# Nanobody mutations at a helical site on a DnaA-like protein

The site on this DnaA-like protein mixes charged and nonpolar side chains across a largely helical surface. A binder must cover the nonpolar patches while compensating any polar groups that it shields from water. All structures and outcomes here are computational predictions, with no experimental measurements behind them.

Target sequence, possibly a single domain: MSKVEEFYRRVISIACEVCEVDPIMMFSCKREKYVDARNLVIMNLTMKGYTDTVISELTGLTRQAVNYVRNTFPSKYNRSWMLITYQQQISNELAKD

Starting nanobody (VHH): QVQLVESGGGLVRPGGSLRLSCAASGSTISDYILGWYRQAPGKQRELVARIGVIGRTKYADSVKGRFTISRDNAKNAVYLQMNSLKPEDTAVYYCNAYDYVPGVKQYWGQGTQVTVSS

This is the structural model for those sequences.
Amino acid sequence: MSKVEEFYRRVISIACEVCEVDPIMMFSCKREKYVDARNLVIMNLTMKGYTDTVISELTGLTRQAVNYVRNTFPSKYNRSWMLITYQQQISNELAKD
Amino acid sequence: QVQLVESGGGLVRPGGSLRLSCAASGSTISDYILGWYRQAPGKQRELVARIGVIGRTKYADSVKGRFTISRDNAKNAVYLQMNSLKPEDTAVYYCNAYDYVPGVKQYWGQGTQVTVSS
């Protein structure tokens, strides 16, 4: 889990910064800005090839919540210039590794 | 586990400057969101400045234009340059790091006293 945890730490820290959300509230705030930031994190973990079980363990979300996001968020993402722009920034920072 | 140790506090006159340093050990800080908080007697701890992994910064309104946060990942350190100090800046200043592996954790230093007084 060490490499998996390192990747997760980097993704969530970058996503917090890019999406301009408060780190302490990353998983507790229900506002759309925070929901979107969390969902971008889940999307990046999914693209890395992690299972719903691993993502659940990393984030503390239920497997059902992870599965729901994986199945529903792509539709919102693909319609949002803002989210696509945020993901481009996240991807650019991740590529620097 | 990350350990944080602040230094650079002291007594300074209004209008003066101080530079706070925070040395990290136990882990490299390159993937951590870092910050400075302060707590005056009888008040709640408040965010002063935060710096992200990319390097974007956020400041409390009360310190904008006067304080500058920076990070040096090679030295495993974060800094707070404090200029144009006011008596209202008197507080214990704490270095902070955020981690999400697993669960949300905040790592805190023990603090350094800054006193701005005639």

Numbering is sequential along each chain and follows no antibody scheme. Residues belong to the binder unless marked as the target's. Initially, CDR1 lies against target R9, R10 and S13, CDR2 surrounds target E17, and CDR3 reaches from target Y8 to P23 and I24. Each step modifies the reference, meaning the best design so far, and only improvements are carried forward.

## Y32L and I54L

In our computational screen, Y32L with I54L is predicted to weaken binding. In CDR1, leucine only grazes target R9, which the tyrosine rested against. In CDR2, L54 keeps the isoleucine's contacts and adds target I14. Elsewhere, packing against target S13 and Y8 is lost. Looser packing may explain the result, but neither mutation can be blamed individually.

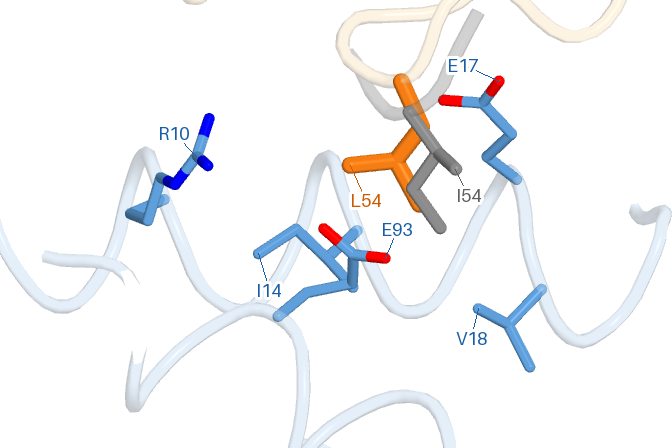
I54L near target I14, E17 and E93, with the old side chain gray, the new one orange and target residues blue. The close-ups each come from a single predicted structure, whose polar contacts are dashed; only those that persist from model to model count as bonds in the text.

## Y32R and Y100F

The pair Y32R and Y100F seems to help predicted binding and enters the reference. In CDR3, F100 still lies against target Y8, I12 and P23, loses other packing, and trades a hydrogen bond to the target P23 backbone for one from its own backbone to target Y8. Phenylalanine plausibly suits this largely nonpolar patch. R32, however, places a positive charge beside target R9, so the contacts do not fully explain the gain.

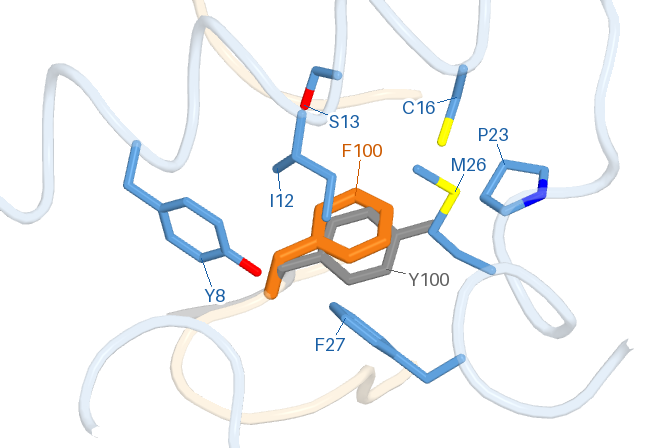
Y100F among target Y8, I12, C16, P23, M26 and F27.

## G103V

With G103V, modelled binding weakens. The CDR3 glycine forms a backbone-to-backbone hydrogen bond with target T59, whereas valine makes no lasting contact, and F100 stops packing against target Y8. The loop may need a conformation that glycine adopts most easily.

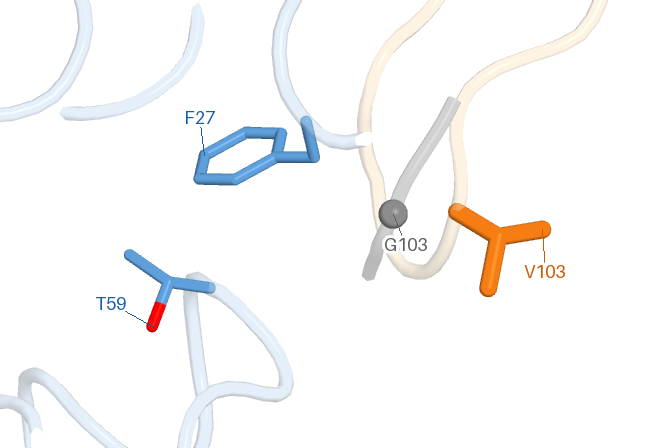
G103V beside target F27 and T59.

## I54V, Y98D and G103R

Carrying I54V, Y98D and G103R, the binder is predicted to interact far more weakly than the reference. No reliable bound arrangement emerges, so new contacts cannot be assessed. The original residues engage target E17 and E93 (I54), target P23 and I24 (Y98), and target T59 (G103), and disruption at any of these could contribute.

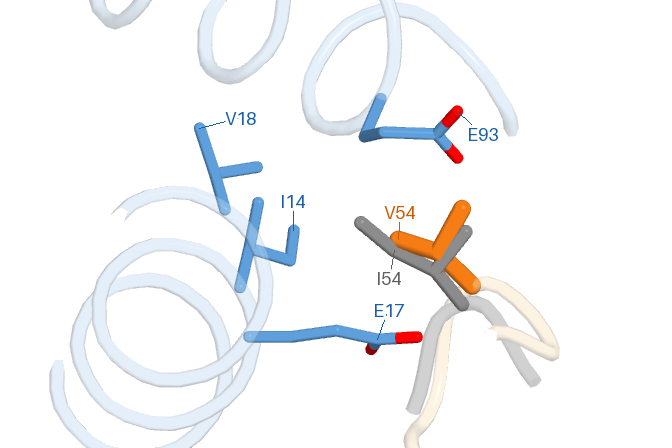
I54V near target I14, E17, V18 and E93.

## I54W

On its own, I54W is predicted to weaken binding greatly. Isoleucine fits against target E17 and E93 while its backbone bonds to that same E17. The tryptophan variant cannot be placed with confidence, perhaps because its ring system is too bulky here.

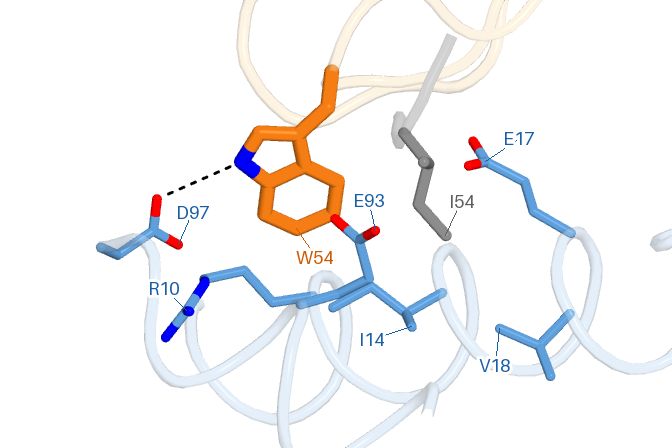
I54W with target I14, E17, E93 and D97.

## I54R

I54R also seems to hurt predicted binding severely, again leaving the bound geometry uncertain. Although target E17 and E93 are acidic, a positive charge is evidently no substitute for isoleucine's packing. Shape may matter more here than charge.

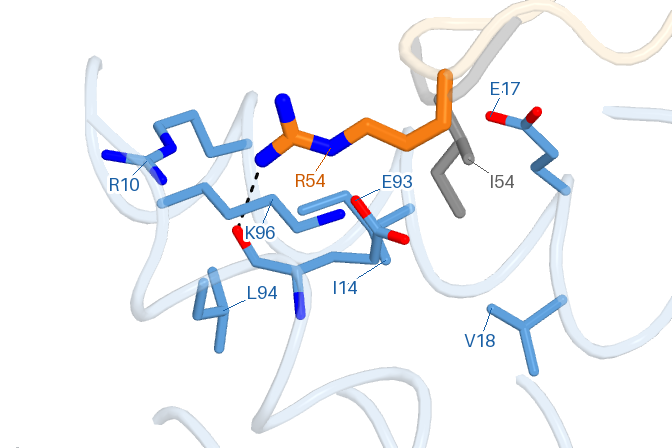
I54R with target R10, E17, E93 and K96.

## D99S

With D99S, computed binding holds about steady, and the reference keeps D99. This CDR3 aspartate forms a salt bridge with target R9, while serine has no persistent partner. The ion pair may barely repay the cost of displacing water from its charges.

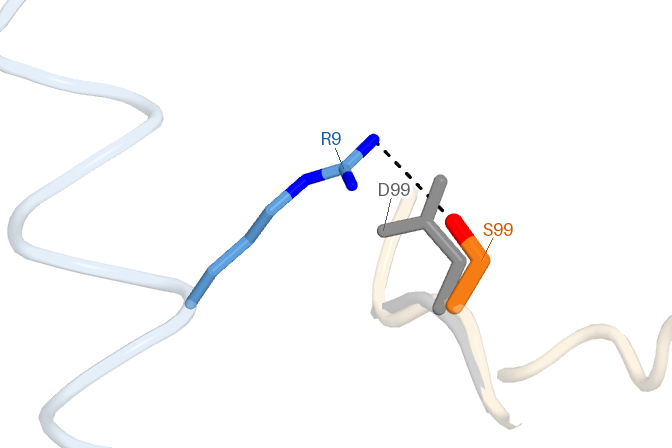
D99S beside target R9.

## V101I

Carrying V101I, the binder forms a stronger predicted interaction than the reference and replaces it. Both residues sit against target E5, Y8 and R9. With the partners unchanged, the extra methylene in CDR3 may simply fill the space more completely.

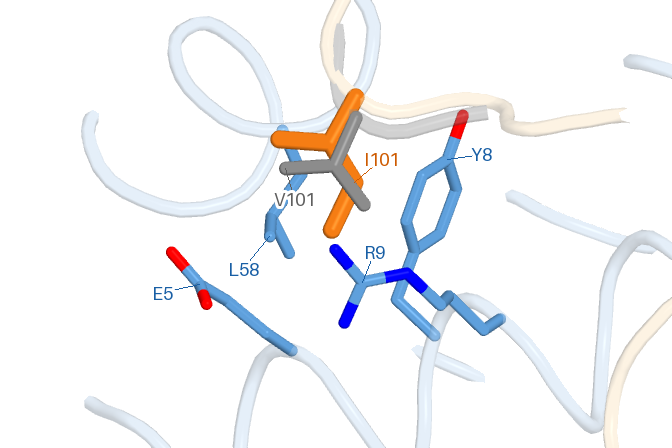
V101I among target E5, Y8, R9 and L58.

## I54T, F100Y and G103A

Together, I54T, F100Y and G103A are predicted to weaken binding. T54 adds a hydrogen bond to target E17, but the G55 and R56 backbones lose theirs. Y100 bonds to target S13 and leaves target Y8 and C16, while A103 releases target T59. The new polar contacts apparently fail to offset the losses, though individual effects cannot be separated.

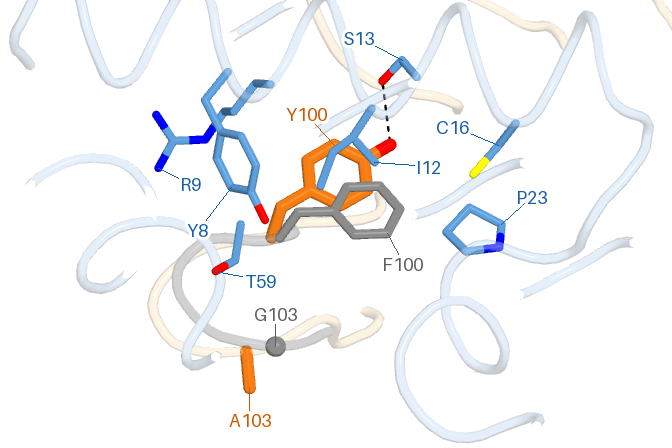
F100Y and G103A with target Y8, I12, S13, P23 and T59.

## F100V and G103Y

F100V with G103Y seems to hurt modelled binding badly. Valine touches target Y8, R9 and I12, but lacks the ring's contacts with target C16 and P23 and the backbone bond to target Y8. Y103 loses the bond to target T59. Both a poorly filled patch and an altered loop could contribute.

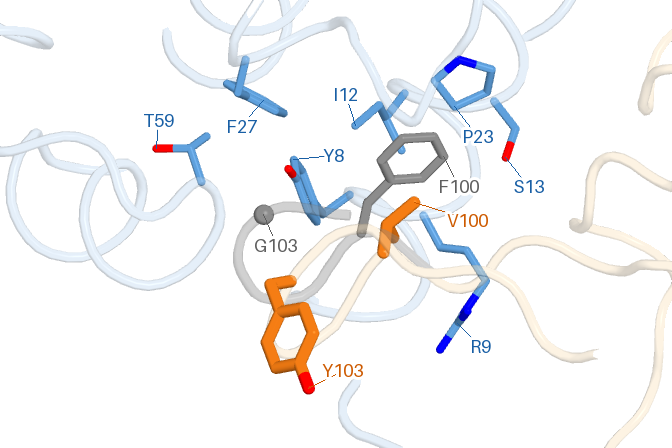
F100V and G103Y with target Y8, I12, P23, F27 and T59.

## G103S

With G103S, predicted binding declines. Even this small side chain removes the backbone bond to target T59. In addition, F100 disengages from target Y8 and R50 from target P23. This suggests that the loop depends on glycine's backbone freedom or its lack of a side chain.

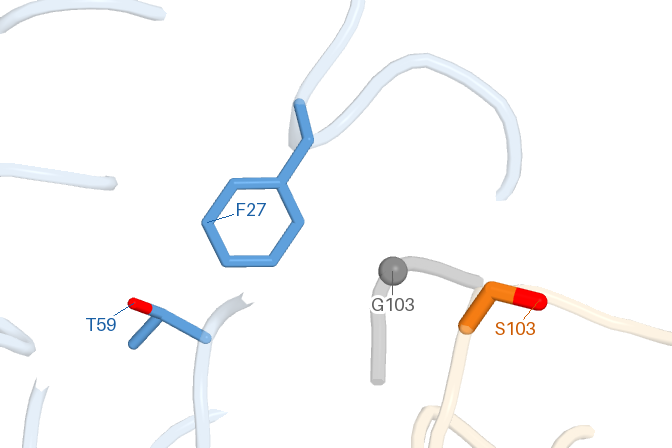
G103S beside target F27 and T59.

## Y98L

The binder carrying Y98L is expected to bind more strongly than the reference, so the mutation is retained. Leucine preserves this CDR3 position's packing against target P23 and I24, and may match those aliphatic surfaces better than tyrosine. The interface also adjusts elsewhere: V53 meets target S13 and R56 bonds to the target E17 backbone, while D31 loses its salt bridge with target R10.

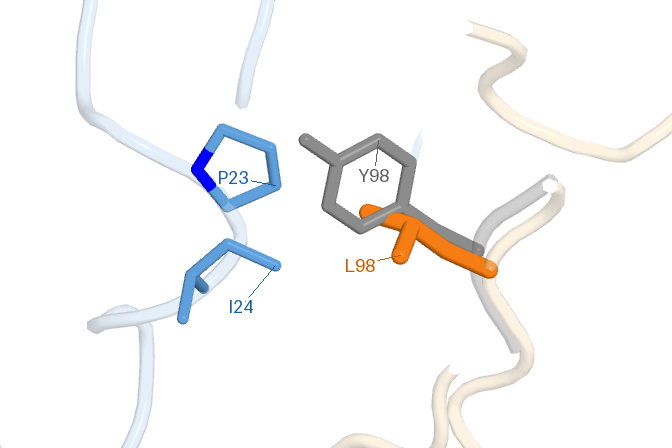
Y98L against target P23 and I24.

## I54L, L98N and I101L

The combination of I54L, L98N and I101L is predicted to weaken binding sharply. L54 keeps the same partners, but polar N98 loses target I24, L101 loses target R9, and G103 no longer bonds to target T59. The losses cluster in CDR3, although a cost from I54L cannot be excluded.

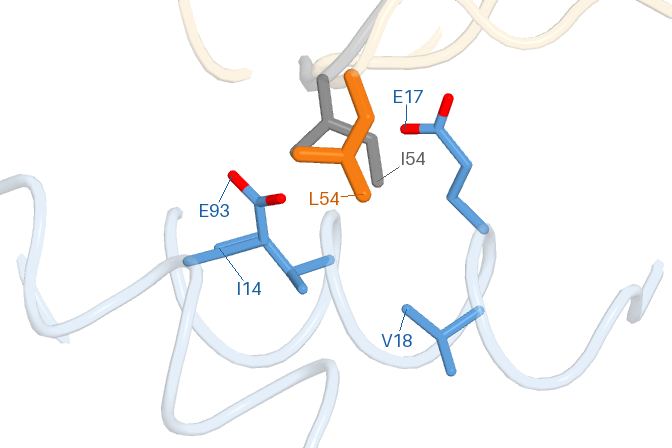
I54L near target I14, E17, V18 and E93.

## R56L

R56L seems to matter little for predicted binding and is not retained. In CDR2, leucine gives up arginine's hydrogen bonds to target Q89 and the target E17 backbone. It keeps the bond from its own backbone to target E17 and rests against that residue, which may be sufficient.

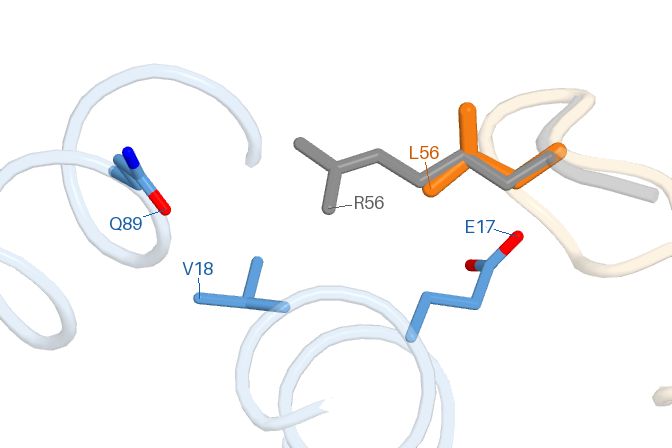
R56L with target E17, V18 and Q89.

## I33R

With I33R, computed binding falls steeply. The CDR1 isoleucine spans target S13 and P23, whereas arginine touches only the proline. R50 also loses its salt bridge with target D22 and its packing against target P23, and V104 leaves target F27. A long, cationic side chain may crowd or repel R50.

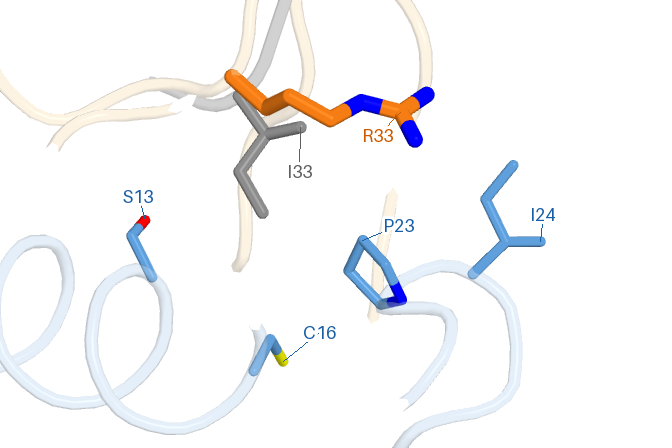
I33R among target S13, C16, P23 and I24.

## D31N, P102E and K105T

Carrying D31N, P102E and K105T, the binder has a stronger predicted interaction than the reference, and all three are kept. N31 retains the contacts with target R9 and S13 and adds hydrogen bonds to target E6 and R10, as a neutral amide can partner either charge. Where proline barely reached the surface, E102 forms a backbone-to-backbone bond with target L58 and lies against target G60. F100 gains target C16 and M26, while position 105 has no stable contact before or after. No single mutation can be credited.

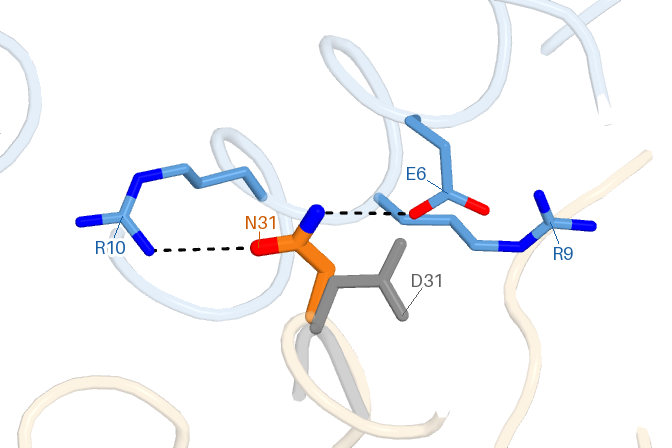
D31N with target E6, R9 and R10.

## The resulting design

The best design combines D31N, Y32R, Y98L, Y100F, V101I, P102E and K105T. It is predicted to bind far better than the starting nanobody, with a confidently modelled interface.

Final sequence: QVQLVESGGGLVRPGGSLRLSCAASGSTISNRILGWYRQAPGKQRELVARIGVIGRTKYADSVKGRFTISRDNAKNAVYLQMNSLKPEDTAVYYCNALDFIEGVTQYWGQGTQVTVSS

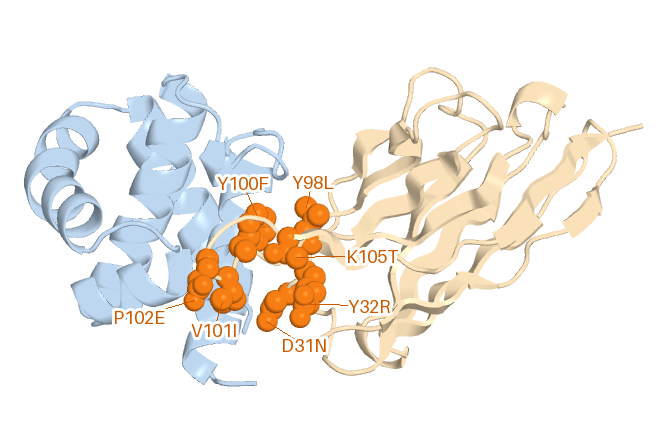
The final complex, with the target pale blue, the binder pale orange and side chains that differ from the start as orange spheres.

## What the predictions favor

The predictions favor closely fitted nonpolar side chains supported by backbone hydrogen bonds. In CDR3, this means leucine at 98 against target P23 and I24, isoleucine at 101 against target E5, Y8 and R9, and glycine at 103 beside target T59. Phenylalanine appears to suit position 100, although it is never varied alone, and the same caution applies to N31, R32 and E102. Isoleucine is favored at 33 and at 54, where the CDR2 backbone engages target E17. The side-chain bonds of D99 and R56 appear individually dispensable.

The changes to avoid, according to these predictions, are replacing G103, placing tryptophan or arginine at 54, and placing arginine at 33. On weaker evidence from combined mutations, small polar or acidic residues at 98 and valine at 100 are also disfavored.